# Designing a minibinder for an SRPBCC family protein

The target is an SRPBCC family protein from Bacteroidota.

Target sequence: MSPSKVLRKSFTYTQINTGAIEEVFPLLCPVREHDWLDGWQHTMLYSQSGLIEQDCVFATPYDGHRTALWQVTLYDRLNHLIEFVRMVPATEVVKISIRLRALEARTTETTITYQFTILDADQRENLQEKLAQDFYQAMSWWEKAINHYLQHGTKLLRSKAGSE

Starting binder: GDEEVERRVMALVEKAREAVEAGGDSEEVFSSVVRQILAVFSSEKANKSAVERVVESLKKLLAEDPGNHLLERLAYIMEMLALQRSN

All structures and binding outcomes here come from a prediction model, not from measurement.

## 1. Val34 and Tyr76

Problem: In the starting binder, the first parent, Val34 touches target Ile16, while Tyr76 lies against target Glu143 and Lys144 and hydrogen-bonds to Asn147. Are tryptophan in place of Val34 and lysine in place of Tyr76 likely to reinforce the interaction?

Solution: No, likely badly undermined. The binder sits differently, with Trp34 at target Leu103 and Lys76 reaching target Tyr13, Thr14, Ile16 and Glu143. Added bulk or the lost ring may disrupt the original fit.

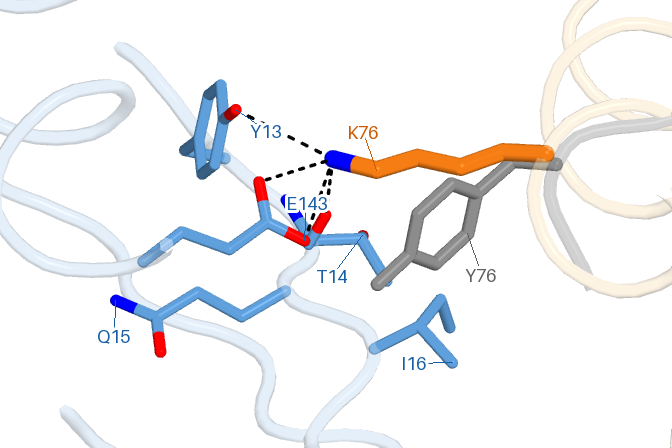
Lysine in place of Tyr76 near target Tyr13, Thr14 and Glu143, with the old binder overlaid on the new pose (old side chain gray, new orange, target blue). Throughout, dashed lines are the polar contacts of just the one model drawn; only those that persist from model to model count as bonds in the text.

## 2. Leu83 and Gln84

Problem: Binder Leu83 touches target Gln151; Gln84 touches target Thr18 and hydrogen-bonds to Arg106's backbone. Claim: phenylalanine in place of Leu83 with tyrosine in place of Gln84 improves predicted binding. Agree or disagree?

Solution: Disagree; predicted binding is worse. Both rings meet target Gln151, and Tyr84 bonds to the backbone there and at Leu150 instead of Arg106. This polar edge may suit rings poorly.

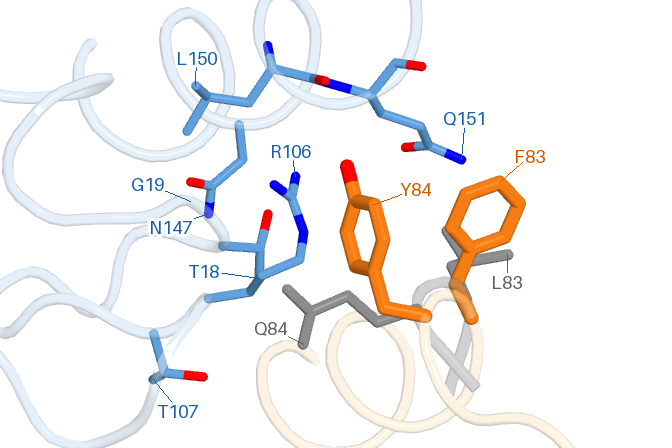
Phe83 and Tyr84 near target Thr18, Arg106 and Gln151.

## 3. Glu18 and Leu83

Problem: Binder Glu18, in helix 1, has no lasting target contact; Leu83 touches target Gln151. What is your call on lysine in place of each: keep, cut or indifferent?

Solution: Keep; predicted binding improves, making this the parent. Lys18 stays clear of the target and Lys83 only grazes its Gln151, so contacts don't explain the gain.

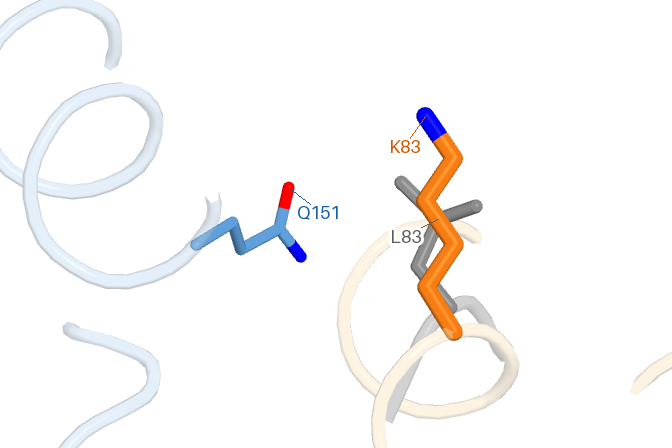
Lysine in place of Leu83 near target Gln151.

## 4. Leu81 and Gln84

Problem: Binder Leu81 grazes target Thr18 and Thr107; Gln84 bonds to the target backbone at Thr18 and Arg106. With threonine in place of Leu81 and lysine in place of Gln84, where does the design stand?

Solution: Behind the parent in predicted binding. Thr81 grazes only target Thr18, and Lys84 touches it without either backbone bond. A positive charge near target Arg106 may be unwelcome.

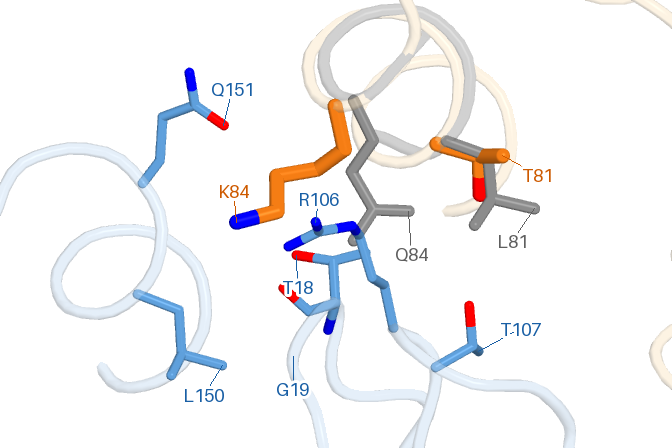
Thr81 and Lys84 near target Thr18, Arg106 and Thr107.

## 5. Glu27 and Arg73

Problem: Binder Glu27 and Arg73 both rest on target Tyr13 and hydrogen-bond to Thr14's backbone. Do aspartate in place of Glu27 and leucine in place of Arg73 undermine the parent's fit?

Solution: Yes, predicted binding falls sharply, and no reliable pose emerges. Aspartate is shorter and leucine's side chain cannot hydrogen-bond, so the grip on this target strand probably fails.

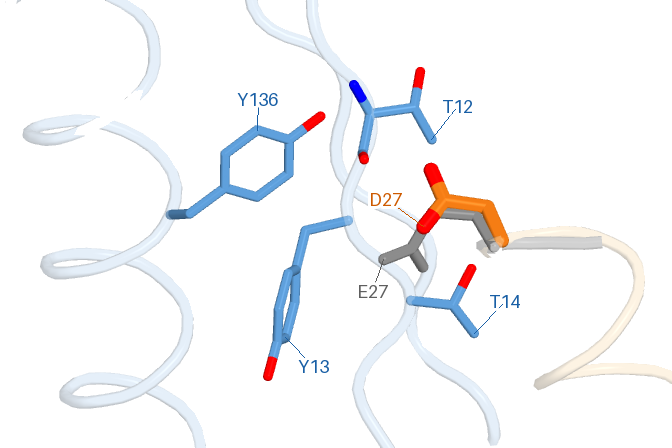
Aspartate in place of Glu27, overlaid on the parent's pose near target Tyr13 and Thr14.

## 6. Phe30 and Lys83

Problem: Binder Phe30 rests on target Ile16; Lys83 grazes target Gln151. Are leucine in place of Phe30 and tryptophan in place of Lys83 likely to strengthen binding?

Solution: No, likely left as is, and the parent stays. Leu30 merely brushes target Thr14, while Trp83 lies against target Gln151, perhaps offsetting the loss.

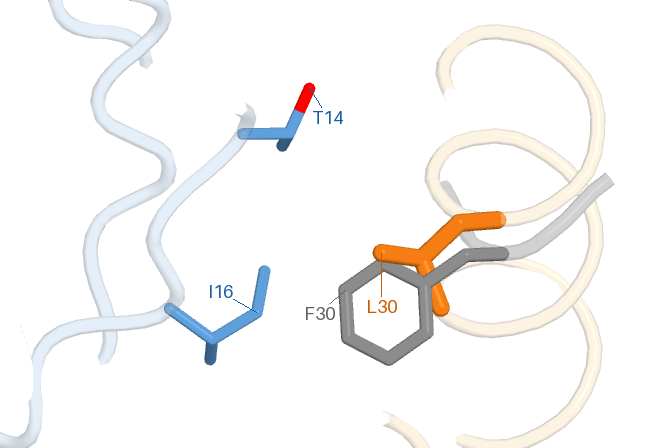
Leucine in place of Phe30 near target Thr14 and Ile16.

## 7. Phe30 and Leu81

Problem: Binder Phe30 touches target Ile16; Leu81 grazes target Thr18 and Thr107. Claim: methionine in place of Phe30 with phenylalanine in place of Leu81 improves predicted binding. Agree or disagree?

Solution: Disagree; it is predicted about equal, so the parent stays. Met30 loses steady contact, but Phe81 covers target Ile16, Thr18 and Thr107. One ring may stand in for the other.

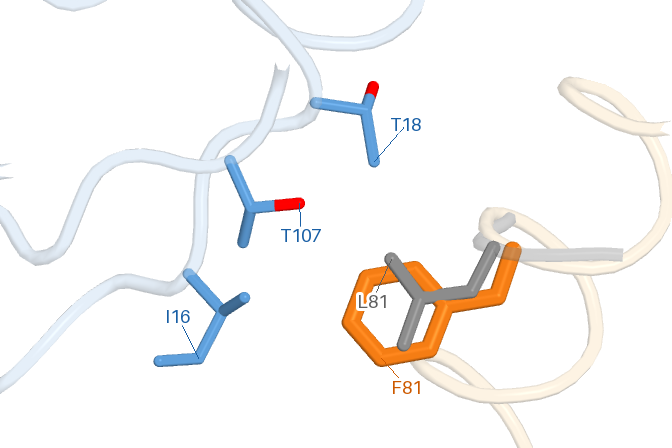
Phenylalanine in place of Leu81 near target Ile16, Thr18 and Thr107.

## 8. His69 and Ile77

Problem: In binder helix 4, His69 makes no steady contact and Ile77 touches target Ile16. Tyrosine in place of His69 and threonine in place of Ile77: keep, cut or indifferent?

Solution: Keep; predicted binding improves, and both swaps carry forward. Tyr69 brushes target Tyr13 and Tyr136, Thr77 still touches target Ile16, and binder Arg73 gains a hydrogen bond to target Tyr13. Wider aromatic contact may help, though neither swap is tested alone.

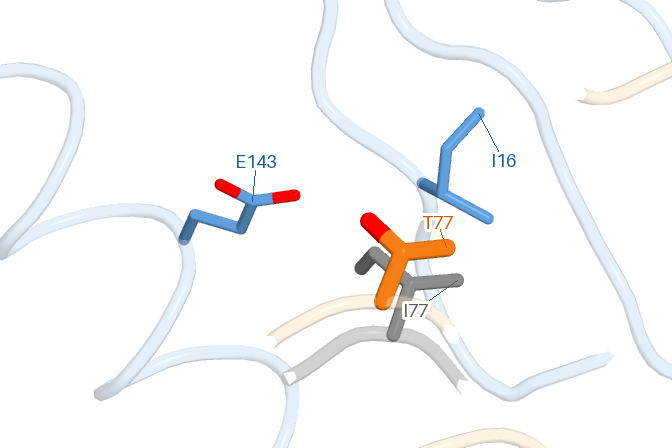
Threonine in place of Ile77 near target Ile16 and Glu143.

## 9. Arg73 and Met80

Problem: Binder Arg73 bonds to target Tyr13 and Thr14's backbone; Met80 grazes target Thr18 and Asn147. Where do lysine in place of Arg73 and glutamine in place of Met80 leave the design?

Solution: Ahead in predicted binding, so it becomes the parent. Lys73 drops the Tyr13 bond but keeps the backbone one, Gln80 hydrogen-bonds to target Gln151, and binder Tyr69 settles against target Tyr136. An amide plausibly suits this polar target helix better than methionine.

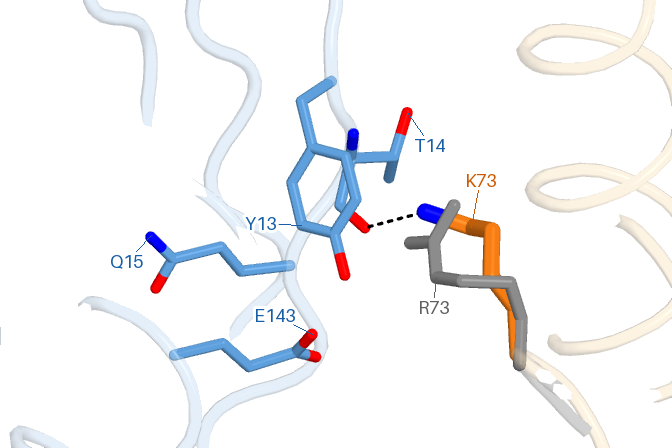
Lysine in place of Arg73 near target Tyr13 and Thr14.

## 10. Tyr69 and Gln80

Problem: Binder Tyr69 rests on target Tyr136; Gln80 bonds to target Gln151. Do phenylalanine in place of Tyr69 and arginine in place of Gln80 undermine the parent?

Solution: Yes, predicted binding worsens. Phe69 touches target Tyr13 and Tyr136, and Arg80 bonds to target Gln151 and Asn147's backbone. These added contacts leave the decline unexplained.

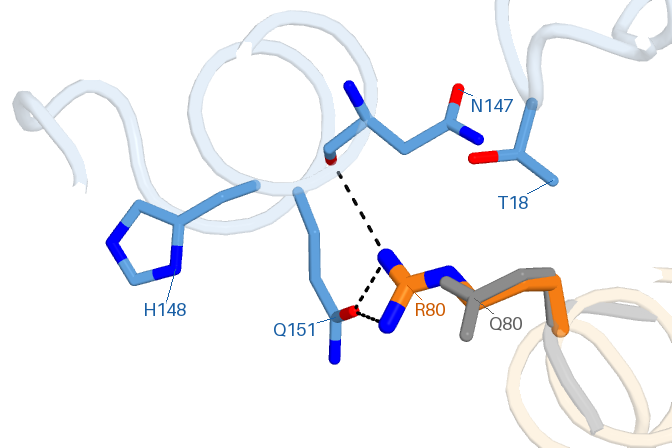
Arginine in place of Gln80 near target Asn147 and Gln151.

## 11. Asp25 and Gln84

Problem: Binder Asp25, in a loop, has no steady contact; Gln84 touches target Thr18 and bonds to Arg106's backbone. Are proline in place of Asp25 and leucine in place of Gln84 likely to reinforce binding?

Solution: No, likely unchanged; the parent stays. Pro25 remains off the target, while Leu84 nestles against its Thr18 and Arg106. Packing can apparently replace that hydrogen bond.

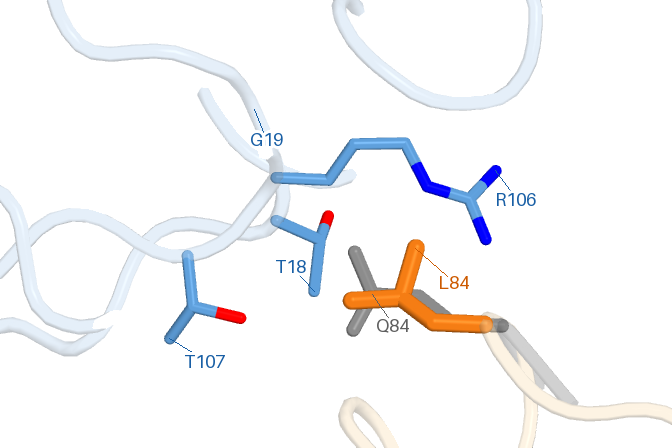
Leucine in place of Gln84 near target Thr18 and Arg106.

## 12. Arg35 and Gln36

Problem: Binder Arg35 touches target Leu103 and the like-charged Arg101; Gln36 has no lasting contact. Claim: lysine in place of Arg35 with glutamate in place of Gln36 improves predicted binding. Agree or disagree?

Solution: Disagree; the prediction is about equal, and neither swap is kept. Lys35 repeats arginine's contacts and charge, and Glu36 stays clear, which probably explains the tie.

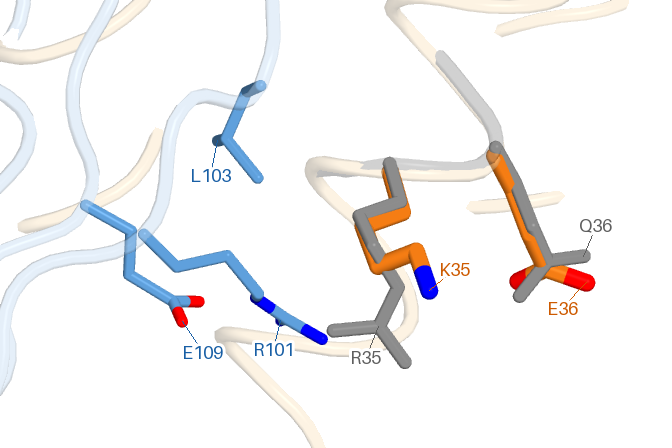
Lys35 and Glu36, with target Arg101, Leu103 and Glu109.

## 13. Glu27 and Gln84

Problem: Binder Glu27 touches target Thr12 and Tyr13 and bonds to Thr14's side chain and backbone; Gln84 contacts target Thr18 and Arg106. Leucine in place of Glu27 and histidine in place of Gln84: keep, cut or indifferent?

Solution: Cut; predicted binding worsens greatly. Leu27 touches only target Thr12, and His84 bonds to target Thr18 instead of Arg106. Losing the Thr14 bonds is a likely cause, echoing design 5.

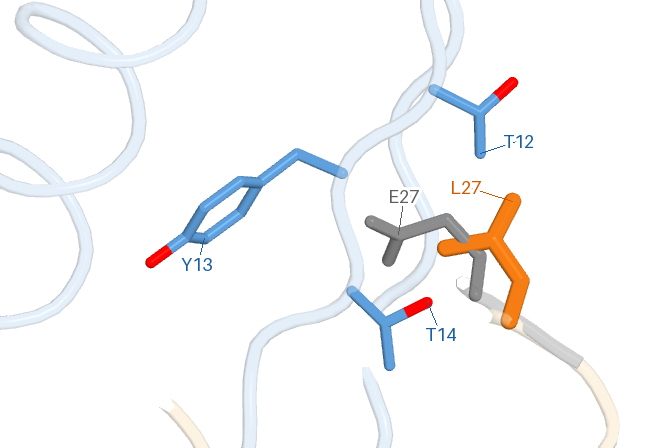
Leucine in place of Glu27 near target Thr12, Tyr13 and Thr14.

## 14. Ser31 and Gln80

Problem: Binder Ser31 hydrogen-bonds to target Arg101 and Glu109, and Gln80 to target Gln151. With histidine in place of Ser31 and glutamate in place of Gln80, where does the design stand?

Solution: Far behind the parent in predicted binding. His31 keeps the bond to target Glu109 but not Arg101, and Glu80 only skims target Thr18, Asn147 and Gln151. Either lost bond could matter.

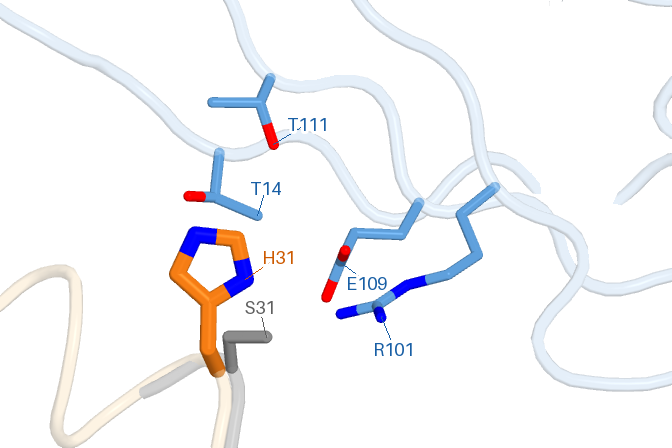
Histidine in place of Ser31 near target Arg101 and Glu109.

## 15. Phe30 and Gln80

Problem: Binder Phe30 covers target Thr14 and Ile16; Gln80 bonds to target Gln151. Do leucine in place of Phe30 and phenylalanine in place of Gln80 undermine the parent?

Solution: Yes, severely, by prediction. Leu30 only grazes target Thr14, Phe80 meets target Thr18, Asn147 and Gln151 without hydrogen-bonding, and binder Tyr69 leaves target Tyr136. Design 6 tolerates Leu30, so Phe80 or the changed parent may be responsible.

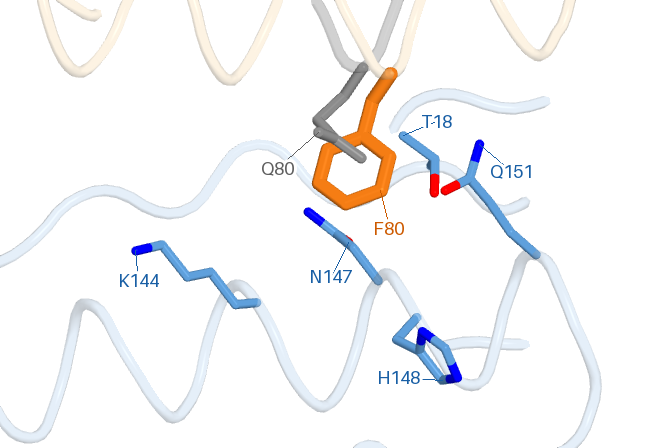
Phenylalanine in place of Gln80 near target Thr18, Asn147 and Gln151.

## 16. Phe30 and Arg35

Problem: Binder Phe30 covers target Thr14 and Ile16; Arg35 touches target Arg101 and Leu103. Are methionine in place of Phe30 and isoleucine in place of Arg35 likely to reinforce binding?

Solution: No, likely much weakened. Met30 just brushes target Ile16, Ile35 touches only target Leu103, and binder Tyr69 leaves target Tyr136. Thinner packing may outweigh removing the like charge, with no Phe81 to compensate as it may in design 7.

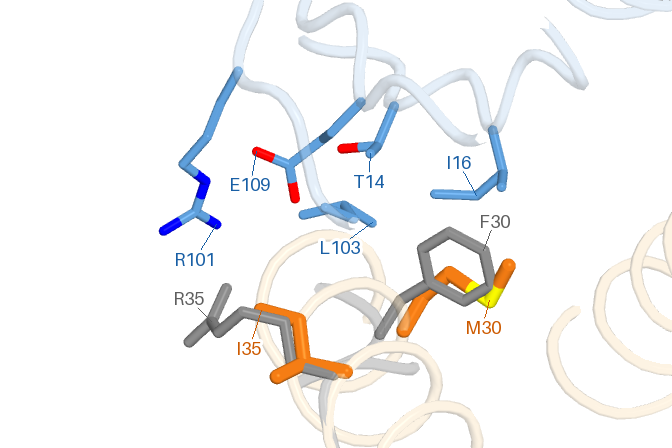
Met30 and Ile35 near target Ile16, Arg101 and Leu103.

## What this target wants

Design 9 is the best overall, with a confidently modelled interface and far better predicted binding than the start. It carries Lys18, Tyr69, Lys73, Thr77, Gln80 and Lys83.

Final binder: GDEEVERRVMALVEKARKAVEAGGDSEEVFSSVVRQILAVFSSEKANKSAVERVVESLKKLLAEDPGNYLLEKLAYTMEQLAKQRSN

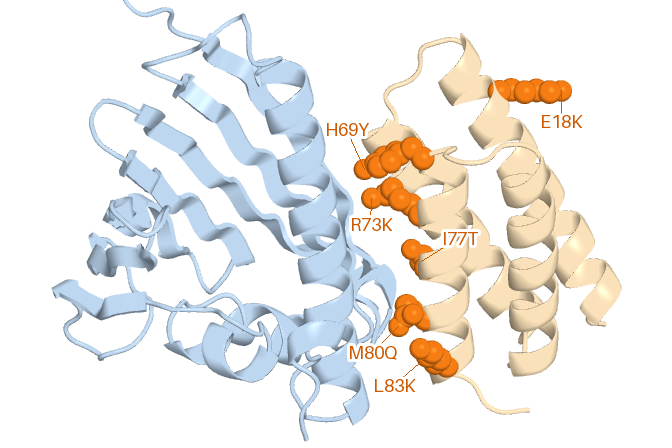
The final complex, with the target pale blue, the binder pale orange and side chains changed from the start as orange spheres.

The predictions favor gripping the target's Thr12–Ile16 strand from binder helices 2 and 4. Long polar side chains, Glu27 and Lys73, bond to target Thr14, while Phe30, Val34 and Thr77 cover target Ile16. On the neighboring strands, small polar Ser31 bonds to target Arg101 and Glu109, and a long basic residue at binder position 35 joins Leu38 against target Leu103.

Along the target's helix, they favor binder Tyr69 against Tyr136, binder Tyr76 against Glu143, Lys144 and Asn147, and a neutral amide at binder position 80 facing Gln151. Binder position 84 accepts glutamine or leucine beside target Thr18 and Arg106.

They disfavor shortening Glu27 or making it nonpolar, adding bulk at binder positions 31 or 34, shrinking Phe30 without compensation, and placing rings or charges at 80 or 84. Because every swap comes paired with another, these single-position preferences remain inferences.